# Reading substitutions in a nanobody against a PqqD family protein

The target is a PqqD family protein from unclassified Raineyella, or possibly one domain of it: MRYRWPDRIGHVIEGERVIVALLPDGAPKALDGAGAAIWQLAEDGTAEEIAVELGTAYGVAAEDLLPAVREFCAELVDRGFLETA

The starting binder is a 122-residue nanobody (VHH): QVQLQESGGGLVQAGDSLRLSCTTSGSIFSTNTMGWFRQAPGEEREFGASIDTDGRAYYADSVKGRFTISRDNAKNTVYLQMNSLKAEDTAVYYCAASSDKILLSEASVNYWGQGTQVTVSS

The two are predicted to dock like this:
Amino acid sequence: MRYRWPDRIGHVIEGERVIVALLPDGAPKALDGAGAAIWQLAEDGTAEEIAVELGTAYGVAAEDLLPAVREFCAELVDRGFLETA
Amino acid sequence: QVQLQESGGGLVQAGDSLRLSCTTSGSIFSTNTMGWFRQAPGEEREFGASIDTDGRAYYADSVKGRFTISRDNAKNTVYLQMNSLKAEDTAVYYCAASSDKILLSEASVNYWGQGTQVTVSS
């Protein structure tokens, strides 16, 4: 399963924090730390690809991260901040 | 007021084991991922290990296989069992709590402990 950003999403990056909102009137949502990184990596990617990139960035095994990445991406899809392609 | 309280630090020899403890309130413990970060002299604070409320644990590559994080919900306490200690494990170890399920960086940390010194001599 491949993720992508919805067409009408906006964001602001502040260090390891990302503020996202569905345009034009969606309420902003702050994503922090690993959550911010996951959303940014999910611009175009699979959970497996995201887990590898996240693991490299934080020095943690990708296989340990994969279940949590899948769960977080599914949550973002449910909330409209990601789509499946 | 101290919200996270670490204990168990000290001076040990390379190859020794040490167990750190961090106790907090039931409200923080039950709703937060708990973790340990460490800061060696002259270095930035780095991720060590974390464990979420479901018991899923993450480890930095540098400690995986040697350190074990666990939580005791009855005591609102998280432990870091550190085995096969090396001189490069010398650092101040900080307990951390985060509302984020995946705790890998200090950007996610909501509560910090004061730190406990671990010194490993060769």
């Amino acid at each position: 399963m491949r993720y992508r950003w919805p067409d009408r999403i906006g964001h602001v990056i502040e260090g390891e924090r990302v503020i996202v909102a569905l345009l034009p009137d969606g309420a902003p949502k702050a994503l922090d730390g690993a959550g911010a990184a996951i959303w940014q990596l999910a611009e175009d990617g699979t959970a497996e690809e995201i887990a590898v990139e996240l693991g490299t960035a934080y020095g943690v095994a990708a296989e340990d991260l994969l279940p949590a990445v899948r769960e977080f991406c599914a949550e973002l899809v449910d909330r409209g901040f990601l789509e499946t392609a | 007021q101290v919200q996270l309280q670490e204990s168990g630090g000290g001076l040990v020899q390379a190859g020794d084991s040490l167990r750190l403890s961090c106790t907090t309130s039931g409200s923080i413990f039950s709703t937060n991922t708990m973790g340990w970060f460490r800061q060696a002299p002259g270095e930035e604070r780095e991720f060590g290990a974390s464990i979420d409320t479901d018991g899923r644990a993450y480890y930095a590559d540098s400690v995986k296989g040697r350190f074990t994080i666990s939580r005791d919900n009855a005591k609102n306490t998280v432990y870091l069992q550190m085995n096969s200690l090396k001189a490069e494990d010398t650092a101040v170890y900080y307990c951390a709590a985060s509302s984020d399920k995946i705790l890998l960086s200090e950007a996610s940390v909501n509560y910090w402990g004061q730190g406990t010194q671990v010194t490993v001599s060769s």

The site combines helical target residues, including A34, Y58, D64, L65, A68 and E71, with strand residue D32 and loop residues such as E16, G59 and V60. Numbering is sequential along each chain rather than following an antibody scheme, and substitutions always refer to the binder. All structures and effects here come from computer prediction, not measurement.

## 1. Y58D+D100N+S105G

How does this candidate compare with the starting design?

Result: Predicted binding is far weaker, with no reliable pose. In CDR2, binder Y58 originally rests against target D64 and L65, so aspartate may bring repulsion in place of packing. In CDR3, N100 removes a negative charge near target D32, while G105 lacks the hydroxyl that hydrogen-bonds to target E16. Their effects cannot be separated.

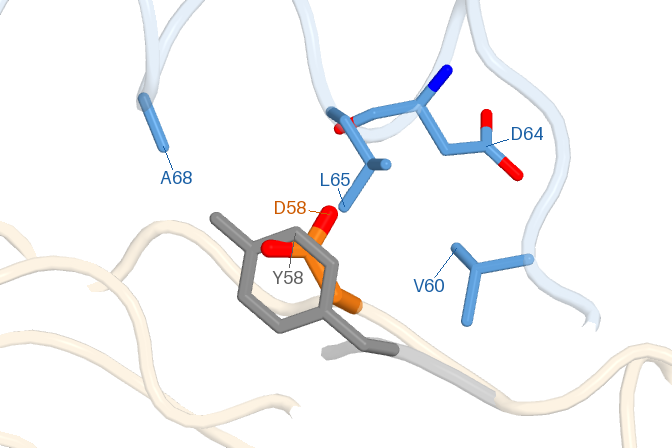
Y58D beside target V60, D64, L65 and A68, with the old side chain gray, the new one orange and target residues blue. The close-ups each come from a single predicted structure, whose polar contacts are dashed; some don't hold up in repeat predictions, and the text doesn't count them.

## 2. T53S+Y58I+D100E

What does this combination do to the starting design?

Result: It outperforms in silico and becomes the running best. Binder I58 meets target V60 and L65, a plausible hydrophobic match. Position 53 makes no consistent contact before or after, and E100 remains near the similarly charged target D32. Binder S108 gains a hydrogen bond to the D32 backbone, while binder D54 now lies near acidic target E71. No single substitution can take the credit.

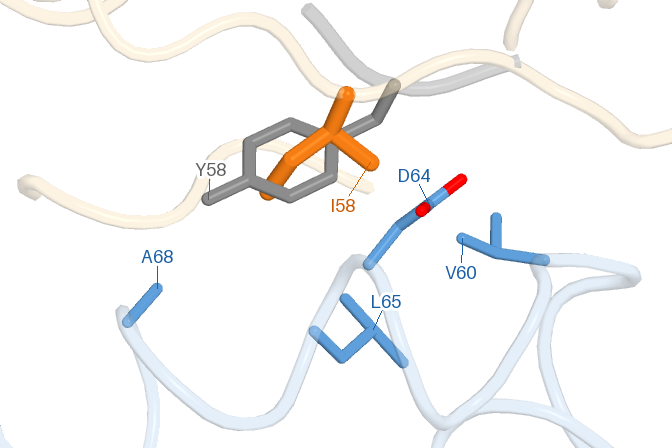
Y58I with target V60, D64, L65 and A68.

## 3. R56K+Y59F+E100G

How do these substitutions affect the running best?

Result: They are predicted to diminish binding greatly. In CDR2, binder R56 lies against target P67 and A68 and forms a salt bridge with E71. Lysine keeps the charge but holds none of these contacts, a possible cause. Binder position 59 still grazes target V60. G100 removes the like-charge pairing with target D32, but binder S108 loses its hydrogen bond.

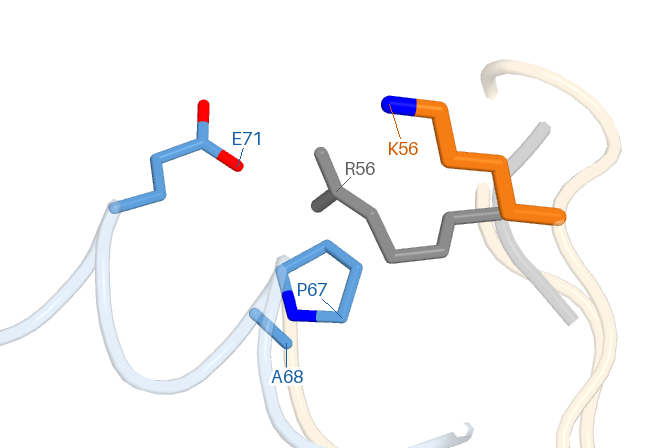
R56K with target P67, A68 and E71.

## 4. D54K+L104Y+A107K

What follows from two lysines and a tyrosine?

Result: The candidate underperforms badly in silico and has no dependable pose. Lysines might seem suited to binder positions 54 and 107, near target E71 and E16 respectively. However, CDR3 residue L104, which nestles against target A34, Y58 and L65, also becomes larger and more polar, possibly outweighing any attraction.

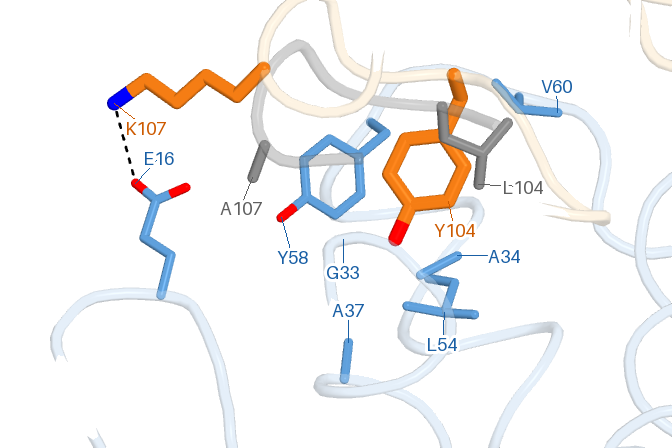
L104Y and A107K with target E16, A34, L54, Y58 and V60.

## 5. Y59F

What happens when this CDR2 tyrosine loses its hydroxyl?

Result: The substitution is predicted to be neutral, and the running best stays. Either ring only brushes target V60. This suggests that R56K, E100G or both account for the loss in candidate 3.

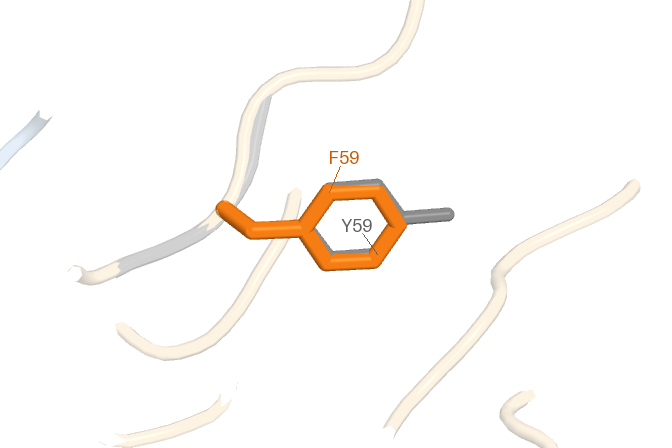
Y59F, with no target residue close enough to draw.

## 6. L104N

How does asparagine fare in place of leucine?

Result: It is predicted to be strongly deleterious, leaving the pose uncertain. Asparagine is similar in size, but its polar amide probably suits the nonpolar surfaces of target A34, Y58 and L65 poorly.

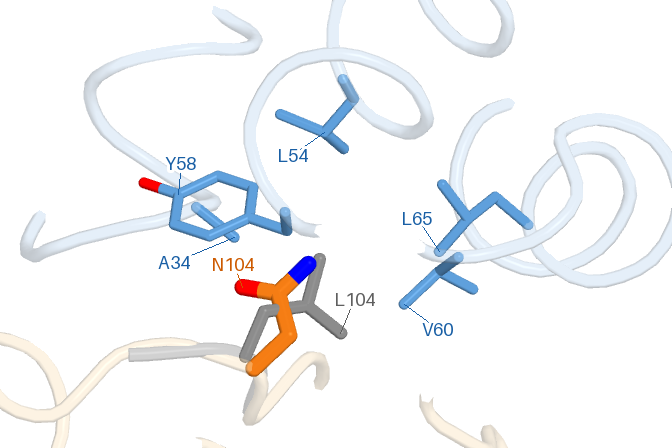
L104N, laid onto the earlier design's pose, with target A34, Y58 and L65.

## 7. A107F

What does a large ring do at this CDR3 position?

Result: The candidate is predicted to bind more weakly. Phenylalanine touches target E16 as alanine does, but binder S105 loses its hydrogen bond to E16. The ring may disturb this polar edge without adding useful packing.

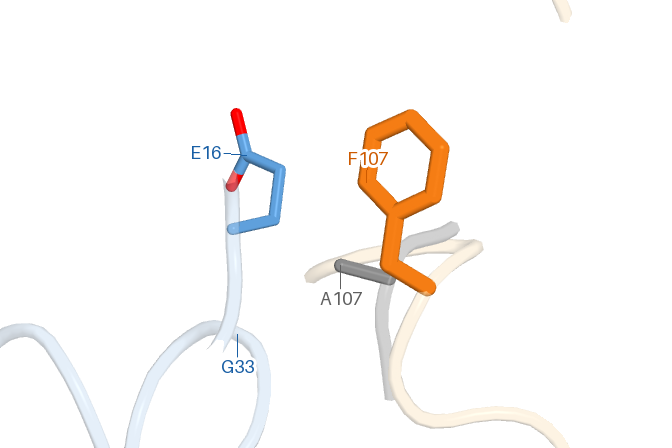
A107F with target E16 and G33.

## 8. S105R

How does arginine fare near target E16?

Result: Predicted binding is weaker. Serine hydrogen-bonds to target E16 and touches target Y58. Arginine forms a salt bridge with E16 and hydrogen-bonds to target Y58 and the G33 backbone. Yet binder L104 loses target A34, binder A107 loses E16, and binder S108 loses its bond to D32. The new contacts apparently come at the expense of the surrounding loop's fit.

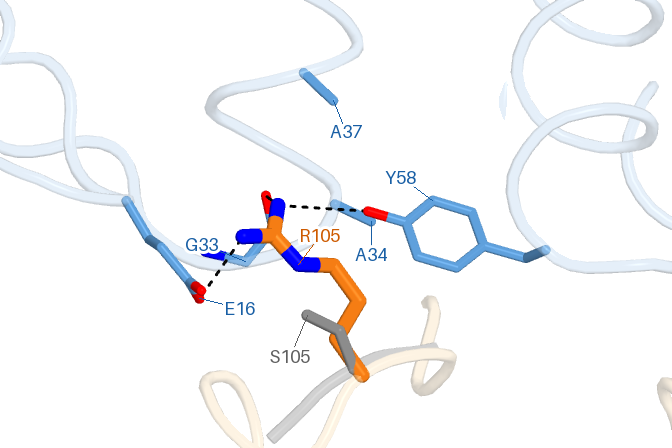
S105R with target E16, G33, A34 and Y58.

## 9. I58F

What does an aromatic ring do at binder position 58?

Result: It is predicted to boost binding, making this the running best. Phenylalanine keeps isoleucine's contacts with target V60 and L65 and also reaches D64 and A68, probably covering this largely hydrophobic patch more fully. Binder D54 also no longer sits close to target E71, which may help.

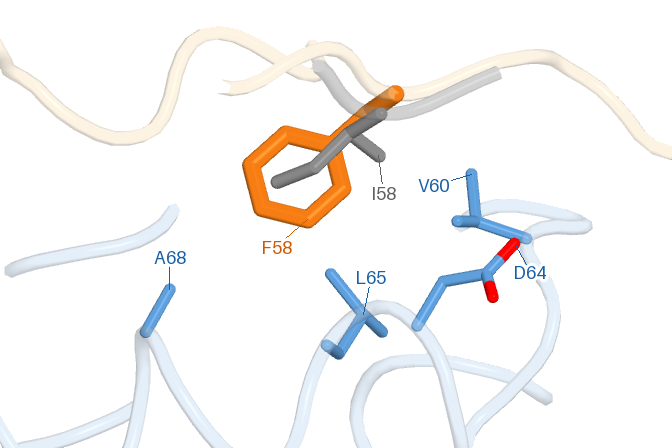
I58F with target V60, D64, L65 and A68.

## 10. L104W

How does a larger hydrophobic residue compare with leucine?

Result: Tryptophan underperforms by a wide margin in silico, and the pose is unreliable. The space leucine fills among target A34, Y58 and L65 may be too tight for it, so hydrophobicity alone seems insufficient.

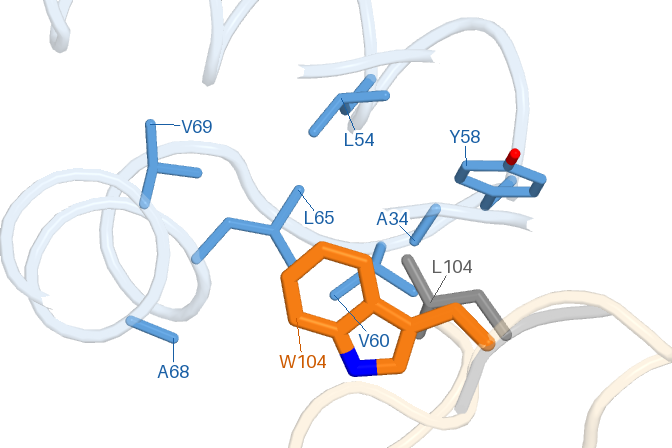
L104W with target A34, L54, Y58, V60 and L65.

## 11. F58I+L104Y+A107R

What comes of changing CDR2 and CDR3 together this way?

Result: Predicted binding is much weaker, without a trustworthy pose. The candidate undoes the favorable I58F, replaces the leucine facing target A34, Y58 and L65, and puts a long side chain beside target E16. Any of these could contribute.

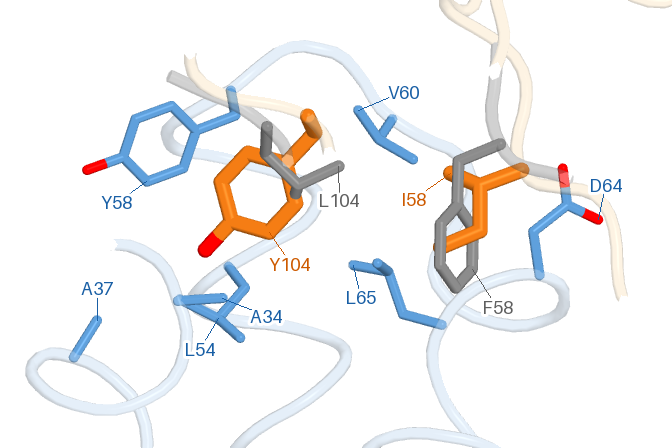
L104Y and F58I with target A34, Y58, V60, D64 and L65.

## 12. L104Y

What does this tyrosine do alone?

Result: It is predicted to be severely deleterious, with no settled pose. Like tryptophan, it probably cannot fit where leucine meets target A34, Y58 and L65. It could by itself explain candidates 4 and 11, which therefore say little about their other substitutions.

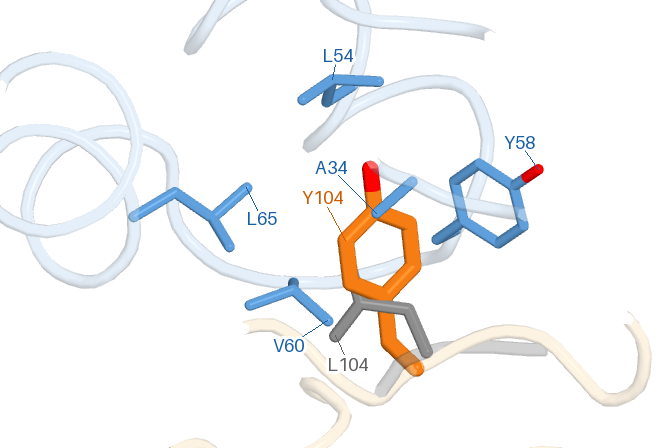
L104Y with target A34, L54, Y58, V60 and L65.

## 13. Y59R+L104N+A107I

How does asparagine at 104 fare with these companions?

Result: The candidate is predicted to bind far more weakly, and its placement is uncertain. Binder Y59 only skims target G59 and V60, while A107 touches target E16. Replacing them does not compensate for L104N, the likeliest cause given candidate 6.

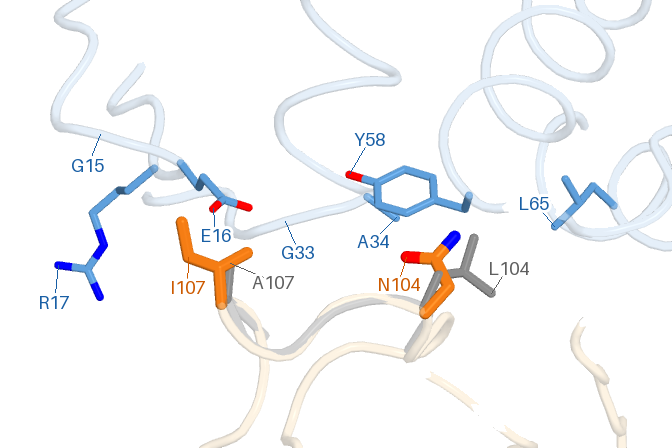
L104N and A107I, laid onto the earlier design's pose, with target E16, A34, Y58 and L65.

## 14. S108H

What happens when histidine replaces this CDR3 serine?

Result: Predicted binding is weaker. Histidine touches target E16, D32 and G33 and hydrogen-bonds to E16 and the G33 backbone, but serine's bond to the D32 backbone is gone. A small residue may simply fit better here.

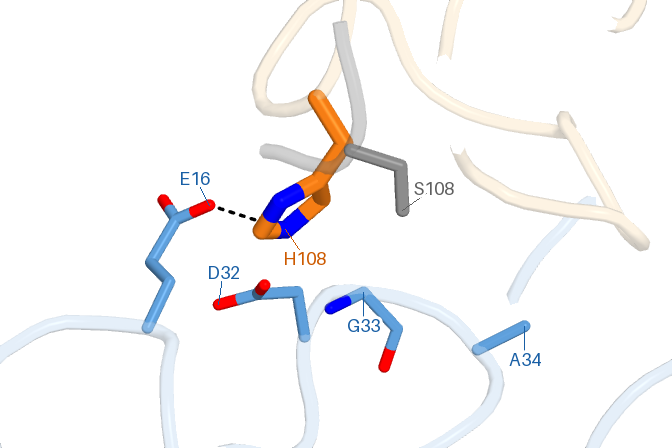
S108H with target E16, D32, G33 and A34.

## 15. I102H+S105N+A107E

How does a more polar CDR3 fare?

Result: It underperforms heavily in silico, yielding no credible pose. Binder I102 sits against target A34 and A68, a nonpolar surface that histidine may suit poorly. N105 enlarges the residue touching target Y58, and E107 risks repelling target E16. None is tested alone.

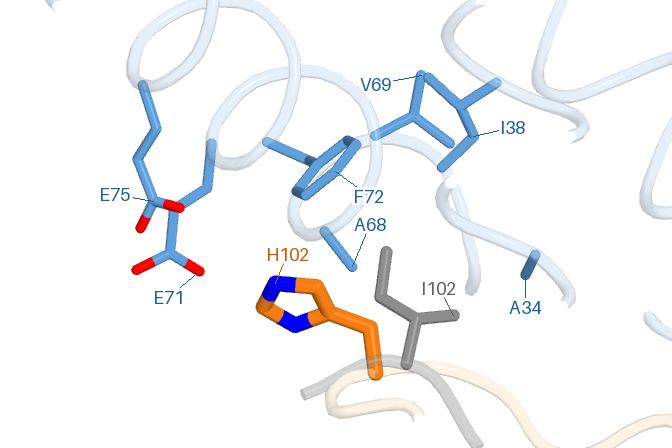
I102H with target A34, I38, A68 and F72.

## 16. F58G+I102S+S108T

What is the effect of two smaller side chains and a threonine?

Result: They are predicted to diminish binding sharply, and the pose is unresolved. G58 removes the ring covering target V60, D64, L65 and A68, and S102 shrinks the side chain facing target A34 and A68. Lost hydrophobic packing is a likely cause, though T108 could also disturb the bond to target D32.

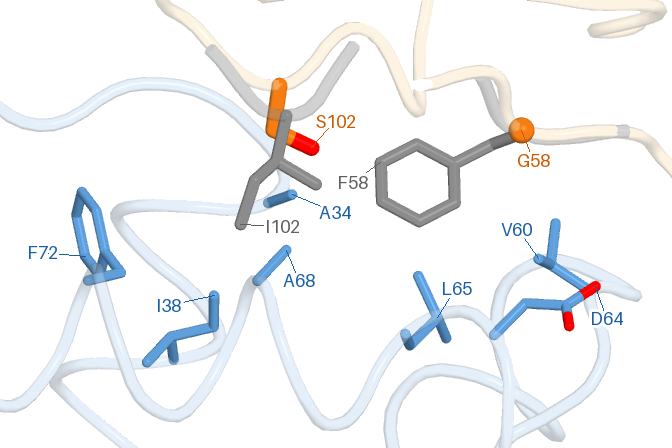
I102S and F58G, laid onto the earlier design's pose, with target A34, V60, L65 and A68.

## 17. R56M

How does methionine compare with arginine here?

Result: The substitution is predicted to be strongly deleterious. Methionine still touches target A68 but loses P67 and the salt bridge with E71. Since lysine also misses E71 in candidate 3, arginine's reach and guanidinium group probably matter beyond charge alone.

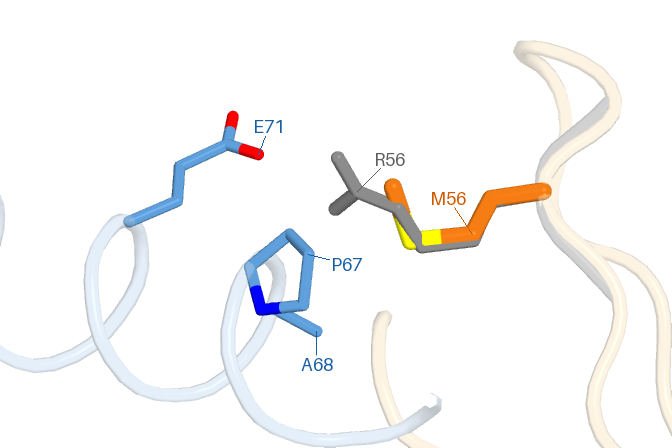
R56M with target P67, A68 and E71.

## The final design and the target's preferences

The overall best is candidate 9, which carries T53S+Y58F+D100E relative to the start and is predicted to bind far more tightly, with a confidently modelled interface: QVQLQESGGGLVQAGDSLRLSCTTSGSIFSTNTMGWFRQAPGEEREFGASIDSDGRAFYADSVKGRFTISRDNAKNTVYLQMNSLKAEDTAVYYCAASSEKILLSEASVNYWGQGTQVTVSS

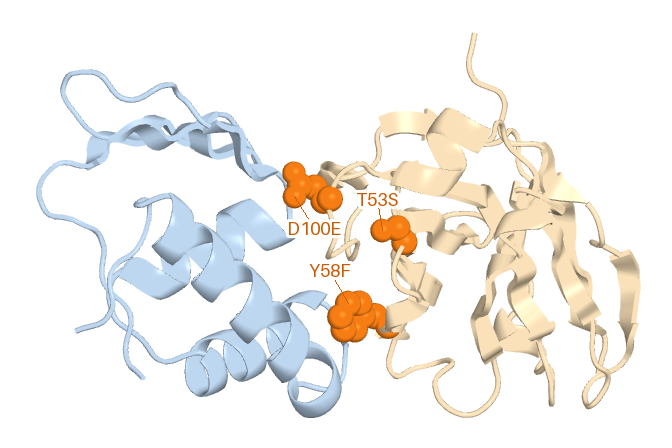
The final complex, with the target pale blue, the binder pale orange and side chains that differ from the start as orange spheres.

The predictions favor a closely fitted hydrophobic center. Binder L104 fills the space by target A34, Y58 and L65, and F58 covers target V60, D64, L65 and A68. Binder I102 adds nonpolar contact with target A34 and A68, though it is never changed alone.

Around this center, the predictions favor arginine at binder position 56, paired with target E71, and small residues at 105, 107 and 108, with S108 bonding to the target D32 backbone. The framework contributes too, untested by substitution: binder F47 touches target V60, binder D61 makes a backbone hydrogen bond with target G59, and binder K64 forms a salt bridge with target D64.

The changes to avoid, on these predictions, are polar or aromatic replacements for L104, loss of R56, and bulky side chains near target E16, even those that add hydrogen bonds or a salt bridge.